# Replacements in a minibinder for a DUF6924 protein

The target is a bacterial DUF6924 domain-containing protein.

Target sequence: MKNISEMEESTVLRTDFSDESVWRMVCALIEEPVGDFQANVTFVSDSALEEITVEEIVEHAKKDVGFVFIVDTITISHEEHPILVVDLWEEPGRTFRVIPSEMWGVENNLSIANMFFWEFAESADDDGIYRGFDD

Starting binder sequence: RSALYDRLQGMSREERRAYYRRRAARPFNKEEFVKLARAAGGDPDLFEELVREHAREHVRDEPDPERAERIIEKSVAKAMRLLRKAAQ

All structures and binding outcomes here are computed predictions, not measurements.

## 1. R17Q and K74I

With R17Q in helix 2 and K74I in helix 5, the modelled interface deteriorates. Binder Arg17 had hydrogen-bonded to the backbone of target Gly132, while Lys74 formed a salt bridge with target Glu9. Losing both positive charges may matter, but the design's placement is too uncertain to describe new contacts. The parent sequence stands.

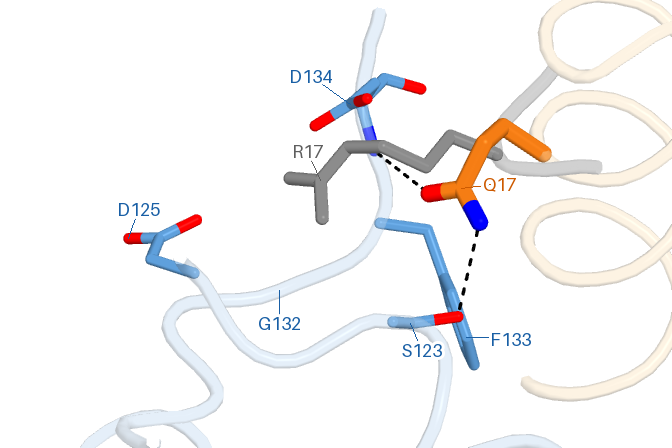
R17Q near target Gly132, Phe133 and Asp134, with the old side chain gray, the new one orange and the target blue. The close-ups each come from a single predicted structure, whose polar contacts are dashed; the description keeps to bonds found in a majority of the models.

## 2. N29G and E31R

N29G, in the loop before helix 3, and E31R, within that helix, are predicted to strengthen binding. Glycine gives up most of the asparagine's packing against target Asp36 and Phe37. However, binder Glu31 had put a negative charge beside Asp36, whereas Arg31 packs against it and hydrogen-bonds to it through the binder backbone. Relief of repulsion is the likely benefit. Both replacements enter the parent sequence.

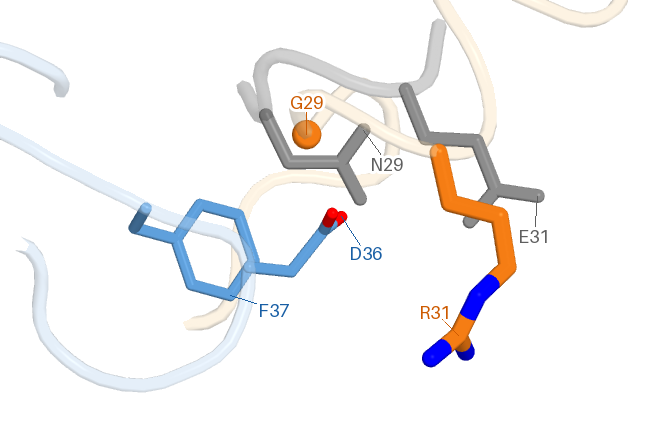
N29G and E31R beside target Asp36 and Phe37.

## 3. R67N and K78R

R67N and K78R, both in helix 5, make the modelled interface deteriorate sharply. Binder Arg67 had reached target Asn114, Phe116 and Glu119; the shorter asparagine only grazes Ala113. Arg78 retains packing on target Ile112 but loses lysine's salt bridge to Glu107 and hydrogen bond to Ser111, suggesting that shape matters alongside charge. Neither replacement is kept.

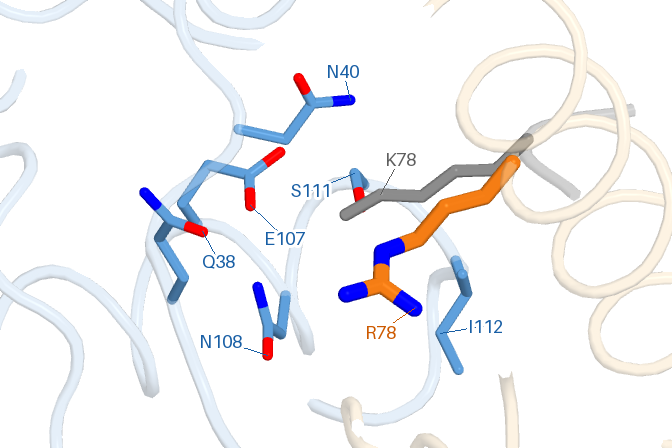
K78R near target Asn40, Glu107, Ser111 and Ile112.

## 4. Y20R and K30R

The modelled interface improves with Y20R in helix 2 and K30R in helix 3. Binder Arg20 preserves tyrosine's packing on target Met115, Glu119 and Phe133, turns the Glu119 hydrogen bond into a salt bridge, and adds a hydrogen bond to Ser123. Binder Arg30 keeps lysine's contacts with target Asp36, also packing on Pro33 and Gln38 and hydrogen-bonding to the Gly35 backbone. Arginine's long stem and charged tip appear to suit both sites. This design becomes the parent sequence.

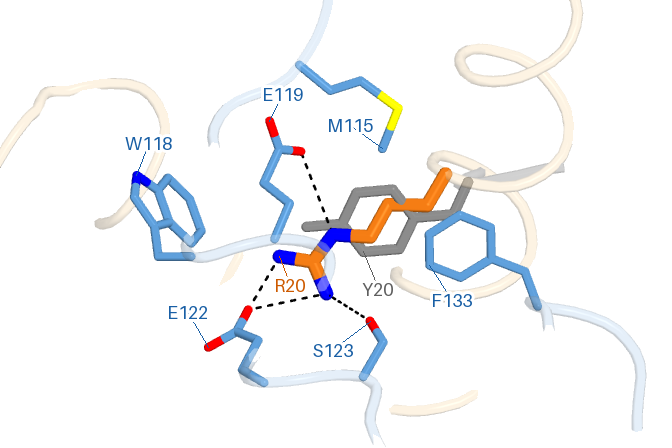
Y20R near target Met115, Glu119, Ser123 and Phe133.

## 5. R23K and R30L

Combining R23K in helix 2 with R30L is predicted to weaken binding greatly. Binder Lys23 still packs on target Asn114 and Met115, but lacks arginine's side-chain hydrogen bonds to Asn114. Leu30 holds target Asp36 only backbone to backbone. Both sites probably benefit from arginine's branched, hydrogen-donating tip, so the parent sequence remains.

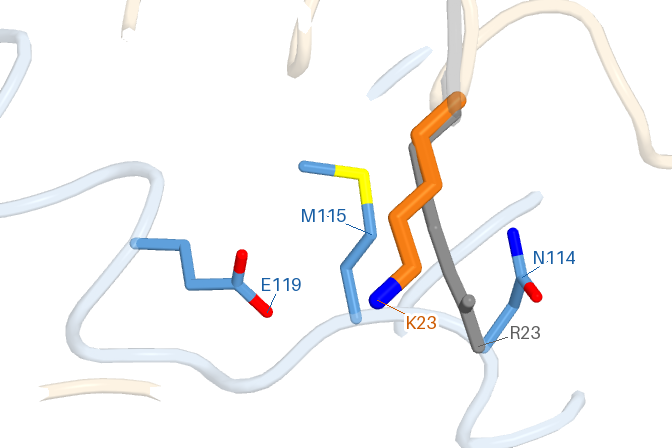
R23K beside target Asn114, Met115 and Glu119.

## 6. G29N, R30K and R31E

G29N, R30K and R31E restore the starting residues here, and the modelled interface deteriorates markedly. Binder Asn29 packs on target Phe37, but Lys30 scarcely reaches Asp36 and Glu31 has no consistent contact. The acidic residue may disfavor the whole segment's approach to this target loop. The reversions are dropped.

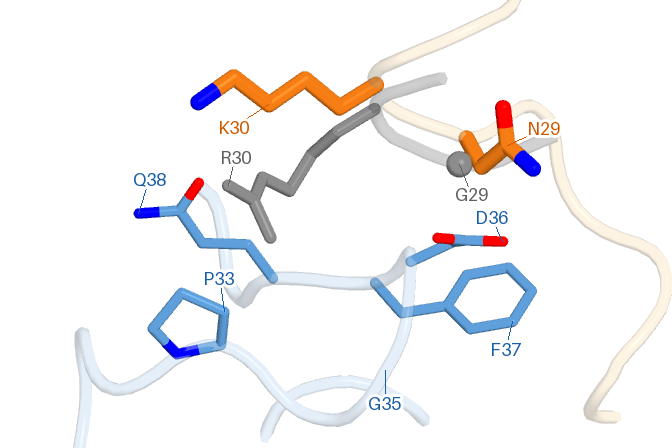
R30K and G29N along the target loop from Pro33 to Gln38.

## 7. Y5W and R20M

A large predicted weakening of binding follows Y5W in helix 1 and R20M. The bulkier binder Trp5 loses tyrosine's packing against target Trp118. Met20 packs on target Glu119 and Phe133 but cannot supply arginine's salt bridge or its hydrogen bond to Ser123. Either loss could contribute, and the design is set aside.

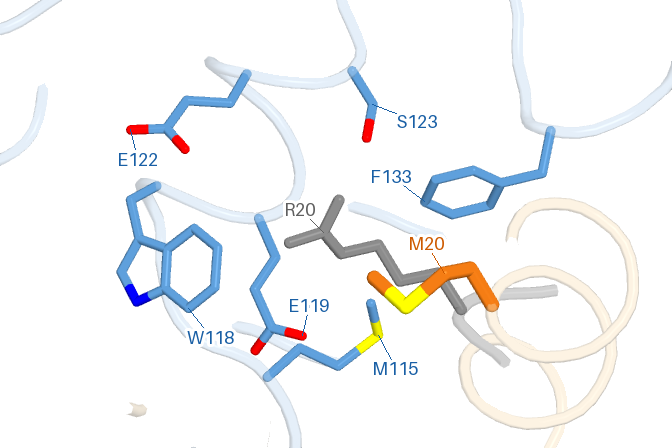
R20M near target Met115, Glu119, Ser123 and Phe133.

## 8. R20Y, R30M and R31E

Under R20Y, R30M and R31E, the modelled interface deteriorates substantially. Binder Tyr20 maintains the packing, but offers target Glu119 only a hydrogen bond. Met30 retains a backbone bond to target Asp36 and packing on Gln38, while Glu31 again brings like charges together. Removing three positive charges near acidic residues is a plausible cause. The parent sequence is unchanged.

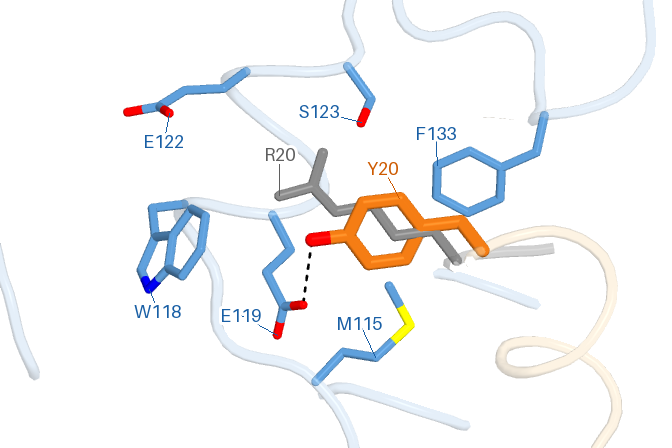
R20Y near target Met115, Glu119, Ser123 and Phe133.

## 9. I71V and K74R

I71V and K74R in helix 5 are predicted to weaken binding considerably. The smaller binder Val71 loses isoleucine's packing on target Asn114. Arg74 keeps the salt bridge to target Glu9, exchanging packing on Ala113 for a hydrogen bond to the Ser111 backbone. Binder Arg23 also loosens its hold on Asn114, so poorer fit around that residue may be responsible. Neither replacement carries forward.

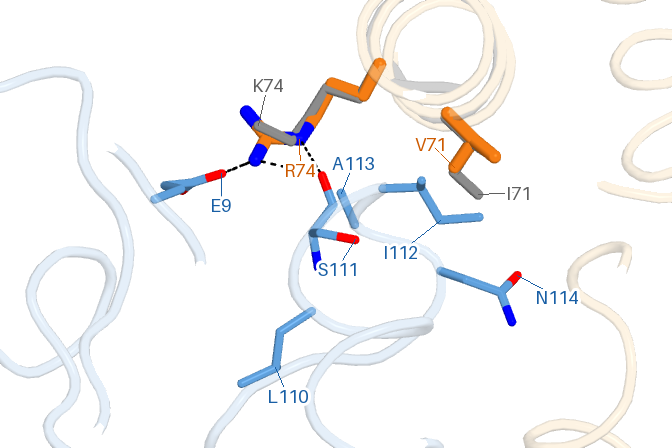
K74R and I71V near target Glu9, Ser111, Ile112 and Asn114.

## 10. R20N and A25Y

R20N and A25Y, both in helix 2, cause the modelled interface to deteriorate. Binder Tyr25 packs on target Phe37 and Trp104, aromatic surface that alanine left largely unused. Asn20, however, loses target Glu119 and Ser123, which may outweigh the added packing. Tyr25's own effect remains unknown, and the parent sequence stays.

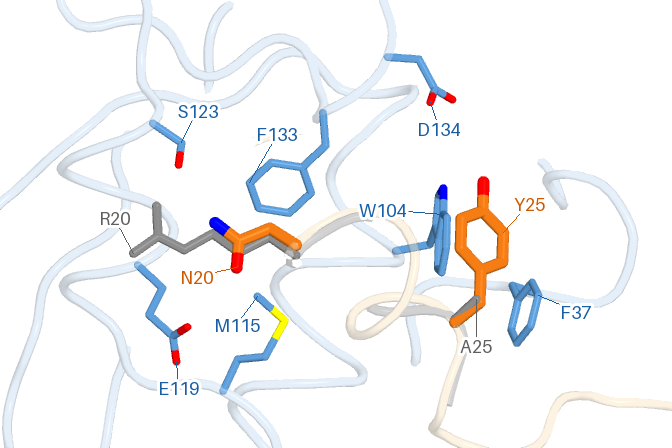
R20N and A25Y near target Phe37, Trp104, Glu119 and Phe133.

## 11. R20N, R23Q and K78E

Binding is predicted to weaken steeply with R20N, R23Q and K78E. Binder Asn20 again misses target Glu119, and Gln23 lacks arginine's side-chain hydrogen bonds to Asn114. Glu78 converts the salt bridge with target Glu107 into a probably repulsive pairing. With three polar sites disrupted together, no single cause emerges, and the design is rejected.

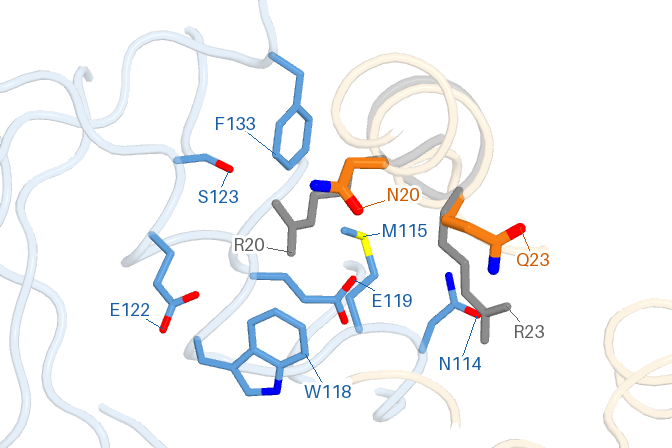
R20N and R23Q near target Asn114, Met115, Glu119 and Phe133.

## 12. L4W, R17I and A24V

L4W in helix 1, with R17I and A24V in helix 2, makes the modelled interface deteriorate heavily. Binder Trp4 contacts target Phe116 but loses Trp118. Ile17 substitutes packing for arginine's salt bridge to target Asp135 and hydrogen bonds to the Phe133 and Asp134 backbone. Val24 packs on target Met115, surrendering alanine's Phe133 contact and backbone bond to Asn109, perhaps through crowding. All three are discarded.

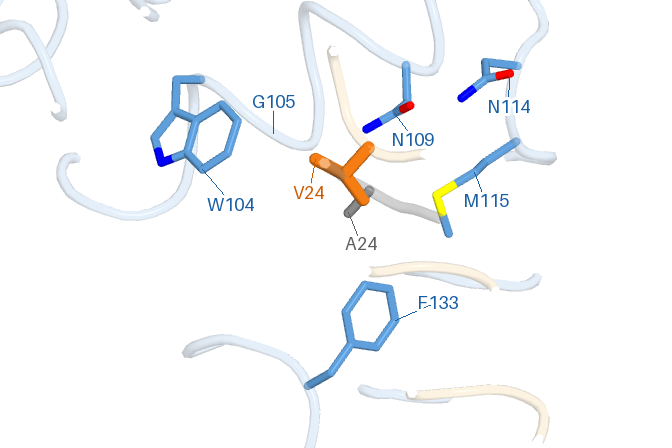
A24V near target Asn109, Met115 and Phe133.

## 13. R17N and R31I

Together, R17N and R31I are predicted to weaken binding severely. Binder Asn17 merely packs on target Phe133, apparently too short to reproduce arginine's polar contacts. Ile31 packs on target Asp36, but the backbone hydrogen bond disappears and no positive charge complements the aspartate. The parent sequence keeps both arginines.

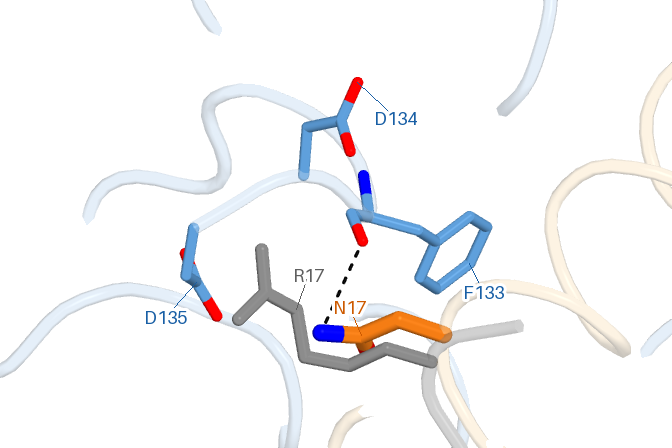
R17N beside target Phe133, Asp134 and Asp135.

## 14. L4I, S75L and L82Y

The modelled interface deteriorates greatly with L4I and the helix 5 replacements S75L and L82Y. Binder Leu75 packs on target Ile112, which serine only brushed. Yet Ile4 loses target Phe116 and Trp118, and Tyr82 loses Asn40. Leucine's particular shape may matter at both sites. None of the three is retained.

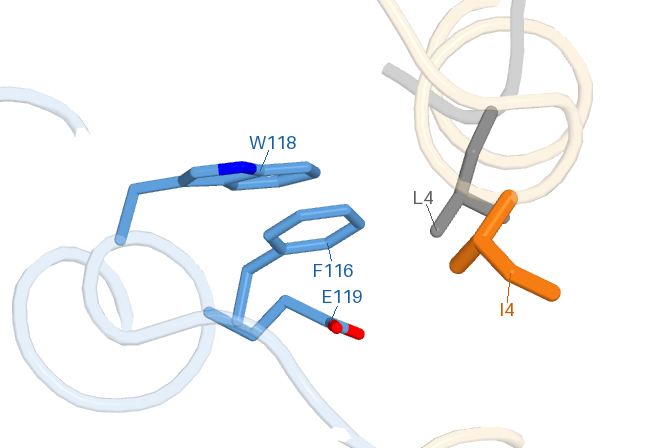
L4I near target Phe116, Trp118 and Glu119.

## 15. L8N, R70N and K78I

L8N in helix 1, plus R70N and K78I in helix 5, is predicted to weaken binding drastically. Polar binder Asn8 gives up leucine's packing on target Trp118, and Asn70 loses arginine's reach to Trp89. Ile78 packs on target Ser111 but cannot pair with Glu107. These separate losses probably accumulate, and the parent sequence stands.

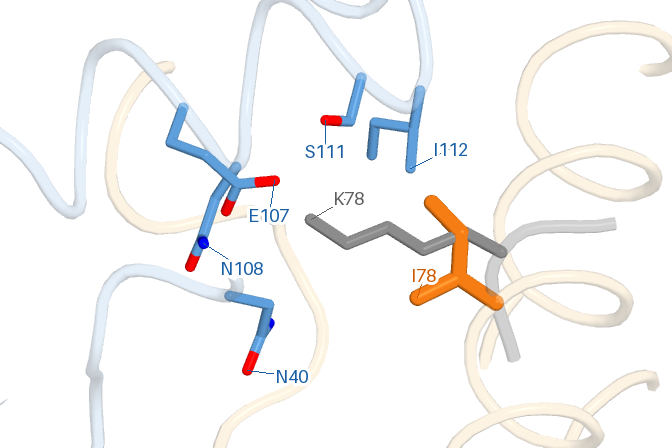
K78I near target Asn40, Glu107, Ser111 and Ile112.

## 16. R30A and K85R

With R30A and the helix 5 replacement K85R, the modelled interface deteriorates sharply. Binder Arg85 preserves lysine's hydrogen bond to target Thr42, whereas Ala30 keeps only a backbone bond to Asp36. Losing arginine's contacts along that target loop is therefore the likelier cause. The pair is dropped.

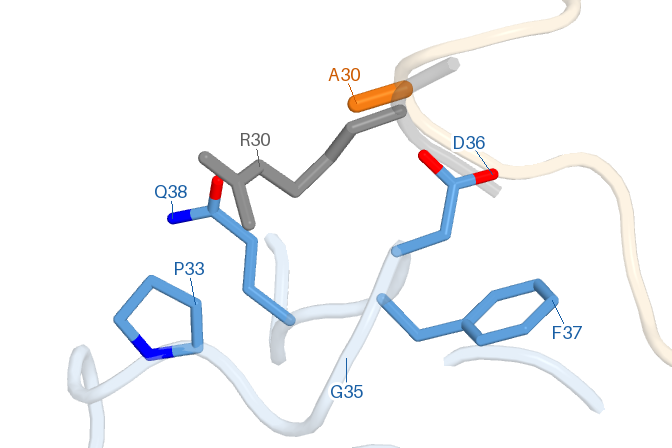
R30A beside target Pro33, Gly35, Asp36 and Gln38.

## 17. R20Y, R23H and S75T

R20Y, R23H and S75T are predicted to weaken binding by a wide margin. Binder Tyr20 again forfeits the salt bridge to target Glu119, and His23 only skims Asn114. Thr75, like serine, hardly meets target Ile112, pointing to the lost arginines as the probable cause. The parent sequence is retained.

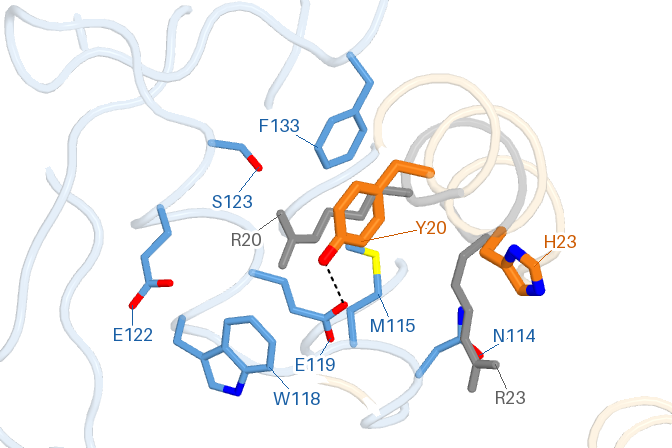
R20Y and R23H near target Asn114, Met115, Glu119 and Phe133.

## 18. Q9N, F28M and G29N

Q9N in helix 1 and the loop replacements F28M and G29N improve the modelled interface. Binder positions 9 and 28 go from marginal contact to nothing consistent. Asn29 regains packing on target Asp36 and Phe37, and Arg31 forms a salt bridge with Asp36. These gains may outweigh the hydrogen bonds lost by binder Arg30 and Arg31, and they suggest that Gly29 was not what helped in design 2. All three replacements are kept.

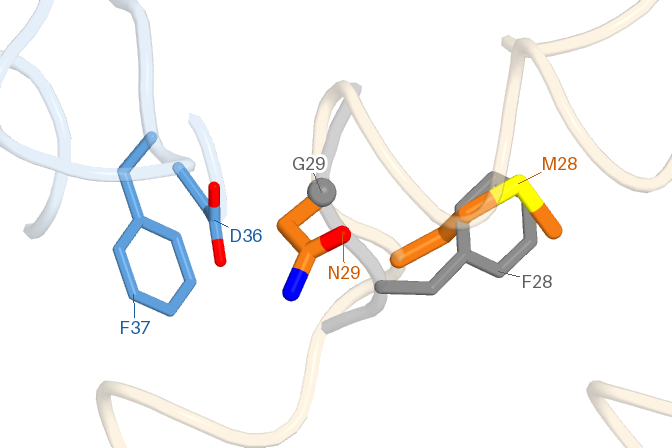
G29N and F28M beside target Asp36 and Phe37.

## What the predictions favor

Design 18 is the best overall, carrying Q9N, Y20R, F28M, K30R and E31R. Its interface is confidently modelled and is predicted to bind far more strongly than the starting design's.

Final binder sequence: RSALYDRLNGMSREERRAYRRRRAARPMNRREFVKLARAAGGDPDLFEELVREHAREHVRDEPDPERAERIIEKSVAKAMRLLRKAAQ

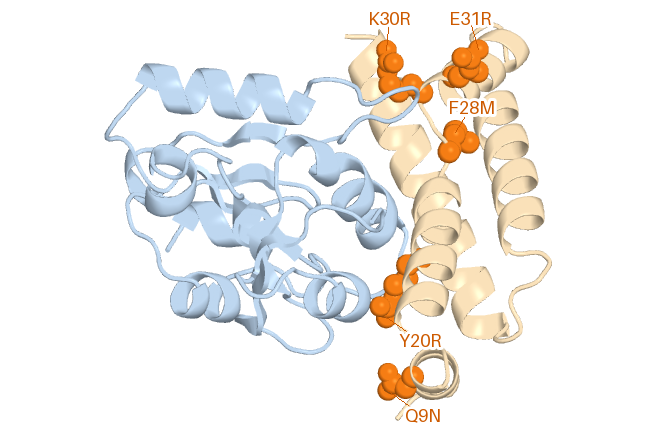
The final complex, with the target pale blue, the binder pale orange and side chains that differ from the start as orange spheres.

The predictions favor long, positive side chains facing the target's acidic and polar groups, although no replacement was tested alone. Binder Arg17 serves target Gly132 to Asp135, Arg20 serves Glu119 and Ser123, and Arg23 and Arg67 hydrogen-bond to Asn114. Binder Asn29, Arg30 and Arg31 cover the target's Asp36 loop, while Lys74 and Lys78 pair with target Glu9 and Glu107.

Close packing completes the modelled interface: binder Leu4, Tyr5 and Leu8 against target Phe116 and Trp118, small Ala24 against Phe133, Arg70 against Trp89, and Ile71 against Asn114.

The predictions argue against acidic residues at binder positions 31 and 78, against shortening or neutralizing the interface arginines, and against treating lysine and arginine as interchangeable. Extra hydrophobic bulk does not rescue any design that sacrifices those polar contacts.